Our target is a CopG-like ribbon-helix-helix domain-containing protein from Cyanobacteriota.

Target sequence, possibly a single domain: MSKRYFITLPDGIAKALEEWAAREDNKPTTLAAYLVEQAVRQAIDEGKTPPPWEISNFDQSQAGKGGDA

Starting antibody Fv, numbered sequentially along each chain: VH: EVHLVESGGALVKPGGSLKLSCAASGFTFSSKVMSWVRQTPDKRLEWVATIYPNGDYIYYPDSVKGQFTISRDNAKNTLYLQMSSLKSEDTAMYYCSIVRGMRFEYWGQGTSVTVSS VL: DVLMTQTPLSLPVSLGDQASISCKSSQSFLDDYGFSYFEWYLQKPGQSPKLLVYKISNRASGVPDRFSGSGSGTDFTLKISRVEAEDLGTYYCFQSLKGSSAFGGGTKLEIK

Every structure here, and every effect of a sequence change, is inferred from computed predictions rather than measured.

## Variant 1

Introduced into the binder, H:V33A, H:Y52F and L:G34R give a compromised predicted affinity. Prefixes mark the heavy and light chains; target residues have none. In the starting design, our first reference, H:Val33 rests against Gly47, H:Tyr52 covers Gly47 and Pro50, and L:Gly34 grazes Arg41. The variant has no reliable pose, so we cannot separate the three effects.

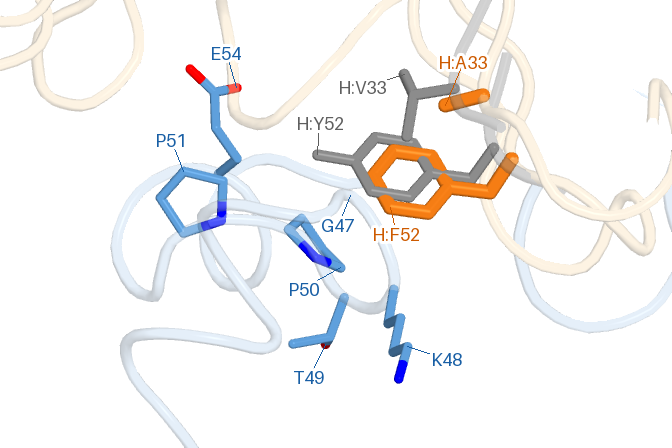
H:Y52F and H:V33A near Gly47 and Pro50, with old side chains gray, new ones orange and target residues blue. The close-ups each come from a single predicted structure, whose polar contacts are dashed; the text goes by what most predictions agree on, which may be fewer bonds.

## Variant 2

The binder bearing H:Y57I, H:R100V and L:F35H is predicted to stick worse than the reference. H:Arg100 only brushes Asp45, but H:Tyr57 lies against Pro50 and Phe58, and L:Phe35 against Ile44 and Trp53. Smaller or more polar replacements may suit those greasy patches poorly, though no dependable pose shows it.

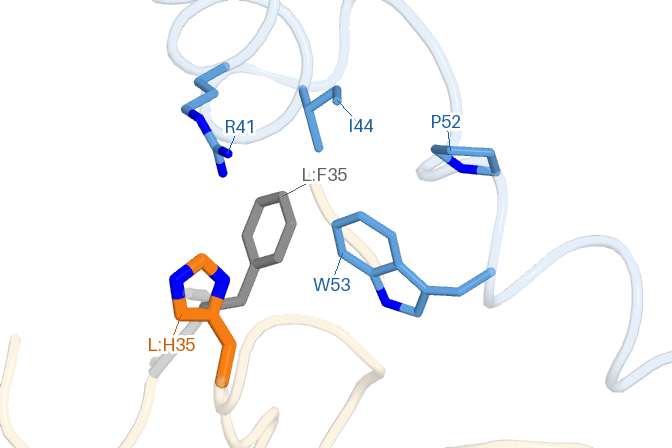
L:F35H beside Arg41, Ile44, Pro52 and Trp53.

## Variant 3

We try H:Y57G, L:L97V and L:G99W; modelled binding drops. Glycine removes the ring that covers Pro50 and Phe58, while both light-chain mutations fall at the edge of Trp53, where tryptophan adds considerable bulk. Either could matter, but the variant's placement is uncertain.

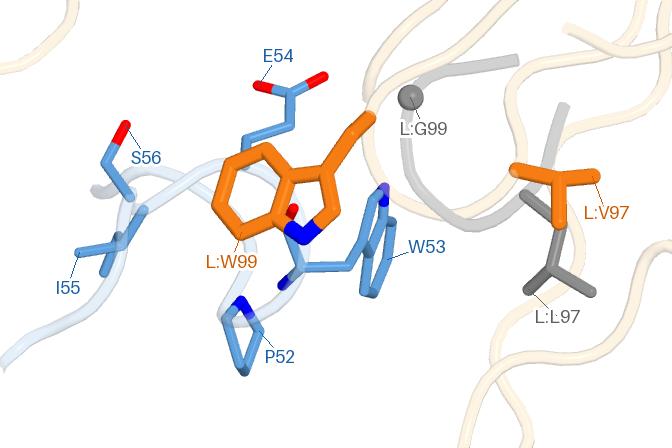
L:G99W and L:L97V near Pro52, Trp53 and Glu54.

## Variant 4

On its own, H:G101K compromises the predicted affinity. H:Gly101, in CDR-H3, makes a backbone-to-backbone hydrogen bond with Asp45. You might expect lysine to suit an acidic neighbor, yet no convincing pose emerges. Perhaps so close an approach leaves little room for a side chain.

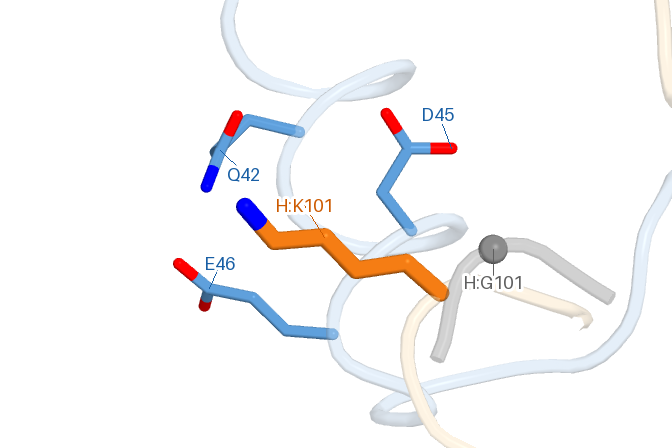
H:G101K beside Gln42, Asp45 and Glu46.

## Variant 5

The binder bearing H:P53N is expected to hold on less well than the reference. H:Pro53 hardly reaches Gly47, and the variant cannot be placed reliably, so contacts explain little. Proline may help shape CDR-H2.

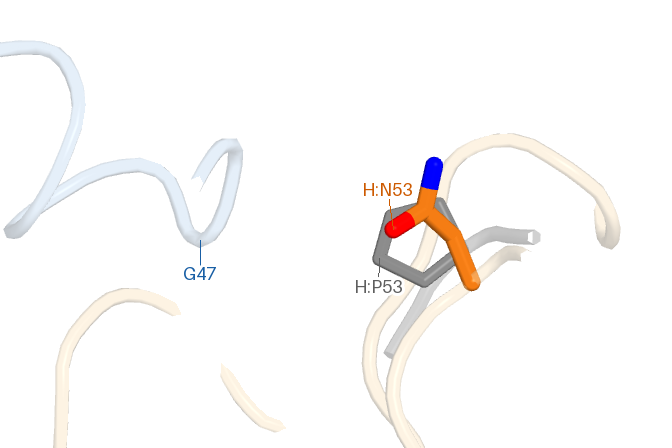
H:P53N next to Gly47.

## Variant 6

Now we try H:Y52N; binding falls in the model. The tyrosine ring offers a broad face to Gly47 and Pro50 in a target loop. Short, polar asparagine probably cannot cover that surface, although its own pose is unresolved.

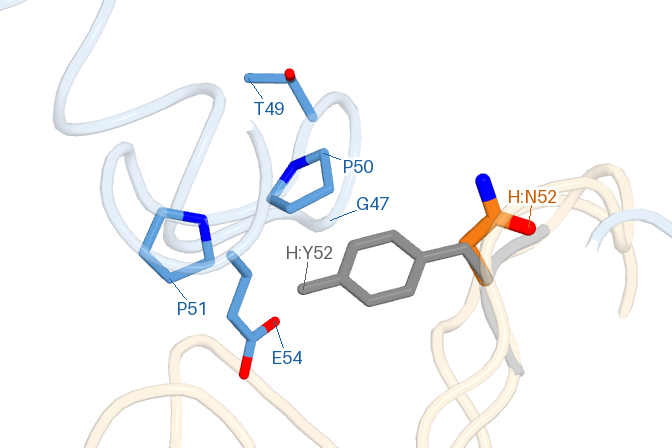
H:Y52N near Gly47 and Pro50, with the variant laid onto the earlier design's pose.

## Variant 7

Introduced into the binder, H:R100Y improves the predicted affinity. Arginine, despite its charge, only skims Asp45. The pose shifts, and tyrosine lies against Asp45 and Glu46 while hydrogen-bonding to Gln42. A ring with a polar tip seems to suit this helical surface. This becomes our reference.

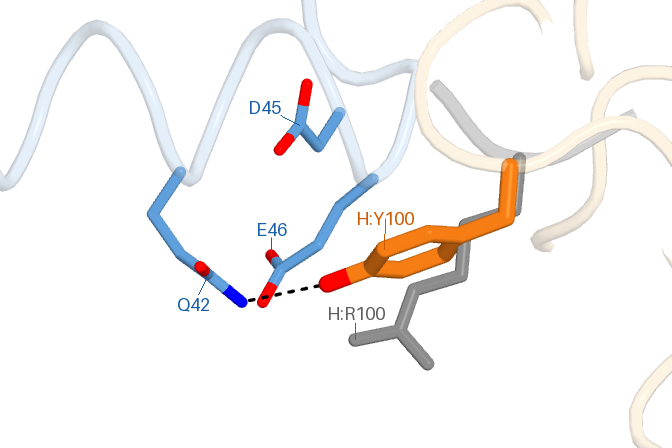
H:R100Y beside Gln42, Asp45 and Glu46.

## Variant 8

The binder bearing H:Y100L is predicted to stick far worse than the reference, and it has no trustworthy pose. Leucine has neither a flat ring for Asp45 and Glu46 nor a hydroxyl for Gln42, which suggests that hydrophobicity alone is insufficient here.

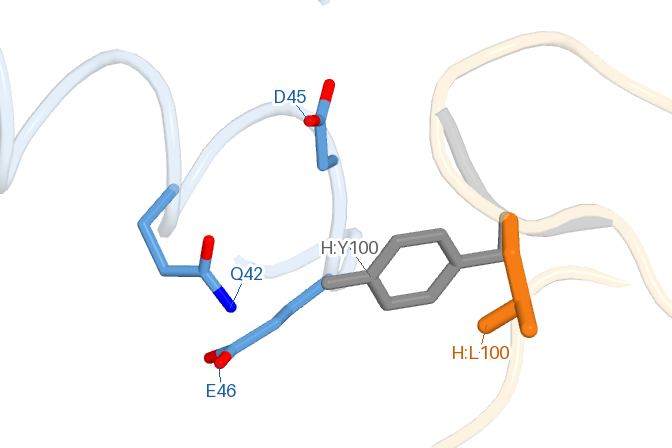
H:Y100L beside Gln42, Asp45 and Glu46, with the variant laid onto the earlier design's pose.

## Variant 9

We try L:F29L, L:S36N and L:S101R; modelled binding rises sharply. Light-chain positions 29 and 36 make no consistent target contact before or after. L:Ser101 has none either, but L:Arg101, in CDR-L3, forms a salt bridge with Glu54.

The pose also moves. H:Ile51 meets Gly66, H:Gly55 gains a backbone hydrogen bond with Gly64, and H:Tyr59 reaches Phe58, while L:Lys98 leaves Trp53. The salt bridge is an attractive explanation, but no variant isolates it. All three mutations carry forward into the new reference.

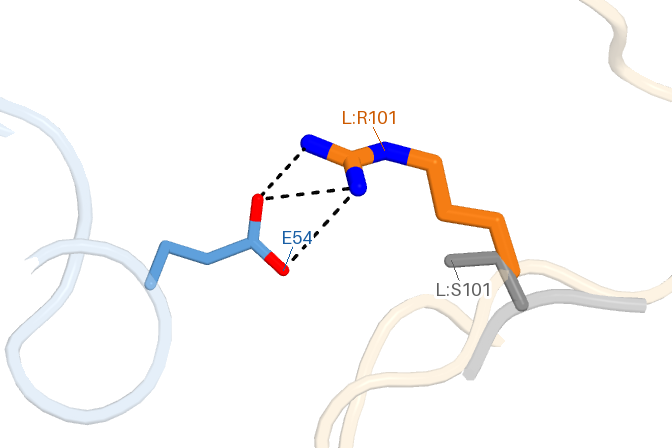
L:S101R and Glu54, with the old binder laid onto the new pose.

## Variant 10

Together, H:Y52P, H:D56I and L:G34V severely compromise the predicted affinity. Proline loses tyrosine's contact with Pro50 and scarcely reaches Gly47. H:Ile56 gives up aspartate's faint contacts with Phe58 and Ala63, and L:Val34, like glycine, just grazes Arg41. As the pose shifts, H:Ile51 leaves Gly66, and hydrogen bonds to the Gly64 and Glu54 backbones disappear. CDR-H2 appears disrupted as a whole.

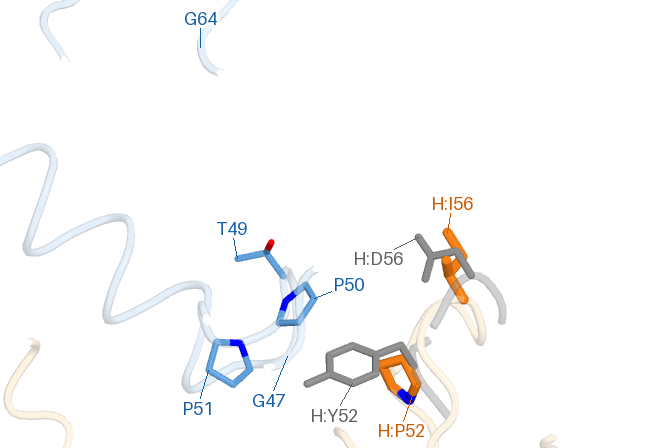
H:Y52P and H:D56I near Gly47, Pro50 and Gly64.

## Variant 11

The binder bearing H:I51N, H:Y57M and L:S96F is expected to stick worse than the reference. H:Asn51 loses Gly66, and H:Met57 keeps Pro50 but loses Phe58. In the altered pose, backbone bonds to Gly64 and Gly66 also go.

Meanwhile, L:Phe96 nestles against Pro51, Trp53 and Glu54, where serine only brushed Trp53, and H:Met102 gains Ile44. Those additions apparently fail to offset the losses.

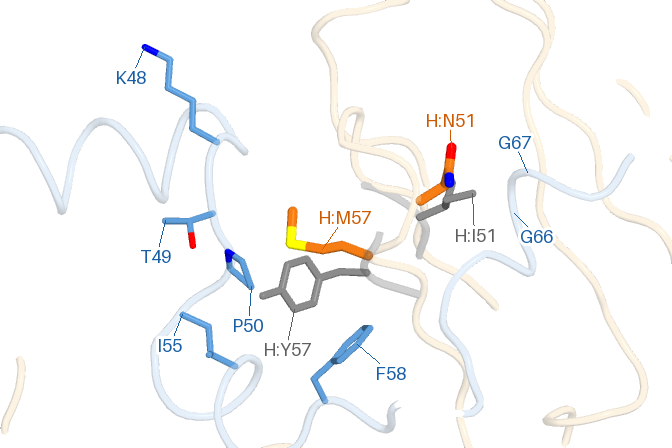
H:Y57M and H:I51N near Pro50, Phe58 and Gly66.

## Variant 12

We try H:G101N; binding drops steeply in the model. The backbone bond with Asp45 survives, and asparagine even adds contact with that residue. Next door, however, H:Tyr100 loses its hydrogen bond to Gln42. Taken with the lysine result, this suggests that a side chain here disturbs the loop's fit.

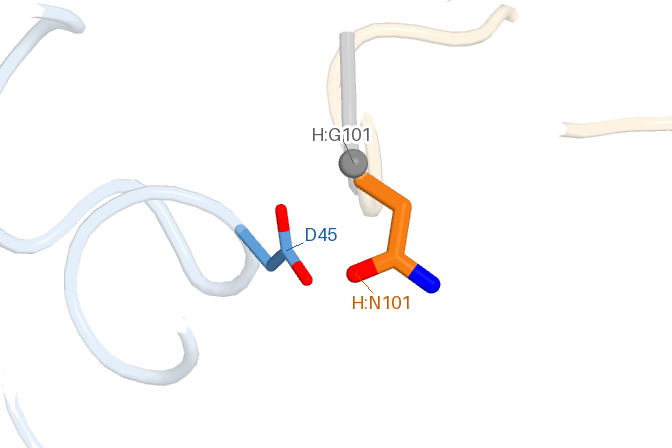
H:G101N beside Asp45.

## Variant 13

Introduced together, H:V33P, H:Y52A and H:Y100N weaken the predicted affinity. H:Pro33 trades Gly47 for Glu46, H:Ala52 loses Pro50 and most contact with Gly47, and H:Asn100 retains only a glancing touch on Asp45. The binder shifts, bringing H:Pro53 onto Gly47 but losing H:Ile51's contact with Gly66 and hydrogen bonds to the Gly64 and Glu54 backbones. Removing two rings plausibly contributes.

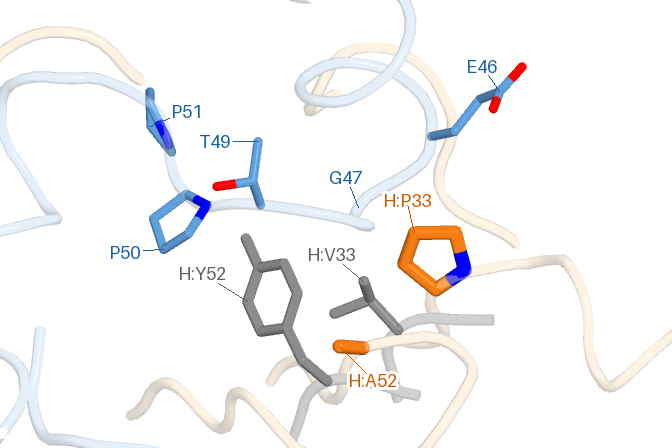
H:Y52A and H:V33P near Glu46, Gly47 and Pro50.

## Variant 14

The binder bearing H:I58T, L:Y37R and L:G99F is predicted to stick far worse than the reference. There, H:Ile58 rests on Lys65, L:Tyr37 both hydrogen-bonds to Asp45 and leans on Trp53, and L:Gly99 skirts Trp53 and Asn57. Arginine may not manage tyrosine's double role, and phenylalanine may crowd the site. Without a credible pose, both remain guesses.

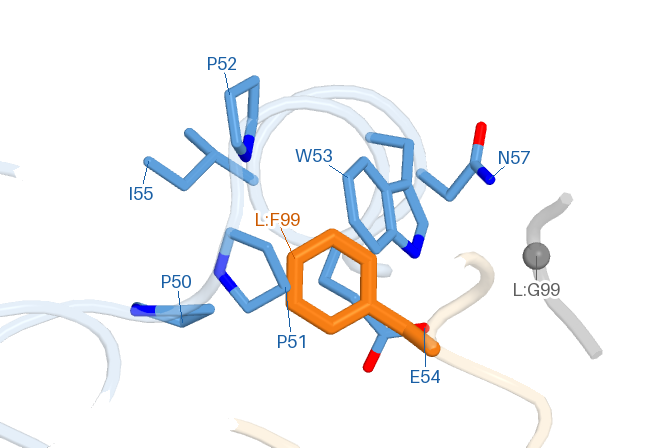
L:G99F near Trp53 and Asn57, with the variant laid onto the earlier design's pose.

## Variant 15

We try H:Y57F; modelled binding holds about steady. Phenylalanine covers Pro50 and Phe58 just as tyrosine does, so the hydroxyl looks dispensable. The backbone bond from H:Gly55 to Gly64 disappears at no evident cost, a caution against blaming it for earlier drops. The reference keeps tyrosine.

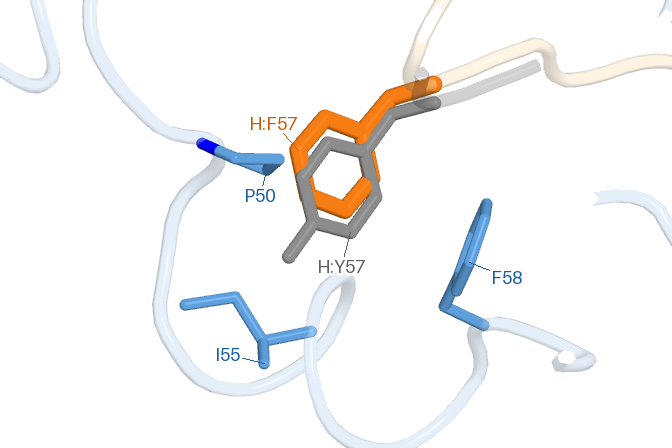
H:Y57F beside Pro50, Ile55 and Phe58.

## Variant 16

Introduced into the binder, H:Y100L, L:Y33D and L:F35Y lower the predicted affinity. Leucine loses Gln42 and Glu46 and hardly meets Asp45. L:Asp33 preserves the backbone hydrogen bond to Arg41, while L:Tyr35 keeps Ile44, Pro52 and Trp53 but loses Arg41. Given variant 8, leucine is the likeliest cause, though the others may contribute.

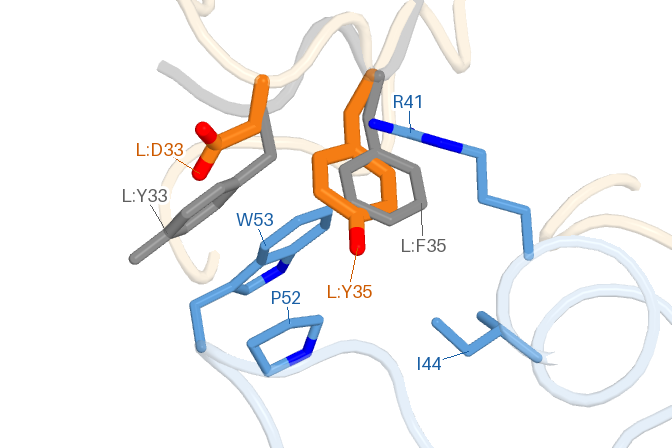
L:F35Y and L:Y33D near Arg41, Ile44, Pro52 and Trp53.

## Variant 17

The binder bearing H:M102F is expected to stick worse than the reference. Both side chains rest on Pro51, but with phenylalanine, H:Val33 loses Gly47, H:Tyr59 loses Phe58, and H:Gly55 loses its bond to Gly64. The rigid ring may fit less easily than flexible methionine.

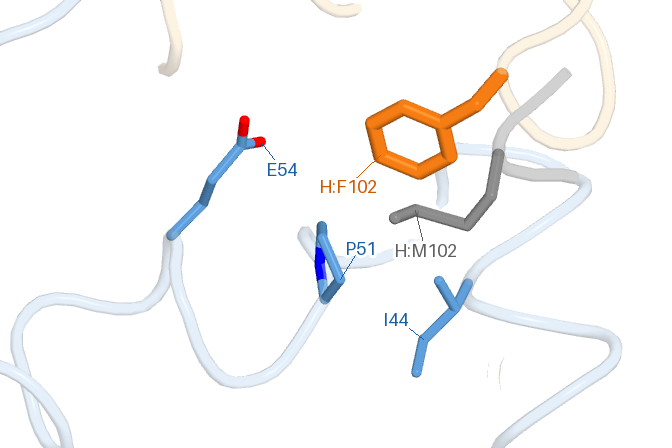
H:M102F beside Ile44, Pro51 and Glu54.

## What this target wants

Our best design is variant 9, carrying H:R100Y, L:F29L, L:S36N and L:S101R. Its predicted binding is far better than the start's, with a moderately confident interface.

Its sequence: VH: EVHLVESGGALVKPGGSLKLSCAASGFTFSSKVMSWVRQTPDKRLEWVATIYPNGDYIYYPDSVKGQFTISRDNAKNTLYLQMSSLKSEDTAMYYCSIVYGMRFEYWGQGTSVTVSS VL: DVLMTQTPLSLPVSLGDQASISCKSSQSLLDDYGFNYFEWYLQKPGQSPKLLVYKISNRASGVPDRFSGSGSGTDFTLKISRVEAEDLGTYYCFQSLKGSRAFGGGTKLEIK

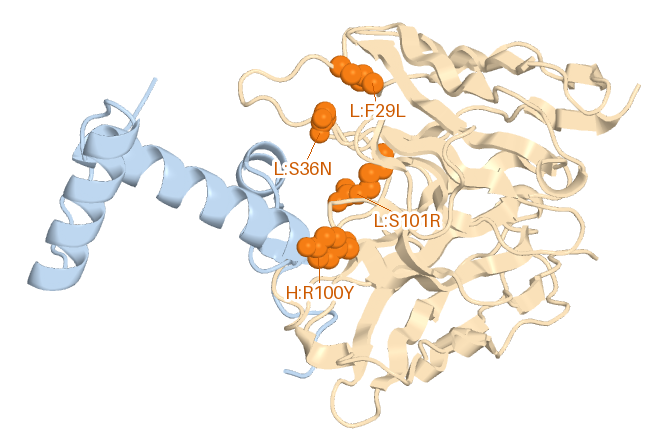
The whole final complex, with the target pale blue, the binder pale orange and side chains that differ from the start as orange spheres.

In CDR-H3, the predictions favor tyrosine at H:100 for Gln42, Asp45 and Glu46, glycine at H:101 for a close backbone approach, and methionine at H:102 against Pro51.

In CDR-H2, they favor tyrosine at H:52 over Gly47 and Pro50, and either tyrosine or phenylalanine at H:57 over Pro50 and Phe58. H:Tyr59 adds contact with Pro50, Glu54 and Phe58, while nearby loop and framework residues hold the target's tail from Gly64 to Asp68.

On the light chain, the favored design surrounds Trp53 with L:Phe35, L:Tyr37 and L:Leu97, and pairs L:Lys55 with Asp45 and L:Arg101 with Glu54. None of these is tested alone, so keep L:Leu29 and L:Asn36 with the arginine.

The predictions argue against removing the heavy chain's contacting rings, replacing H:Pro53, adding a side chain at H:101 or putting phenylalanine at H:102. Above all, they favor changes that preserve the surrounding fit, since a new contact can cost others nearby.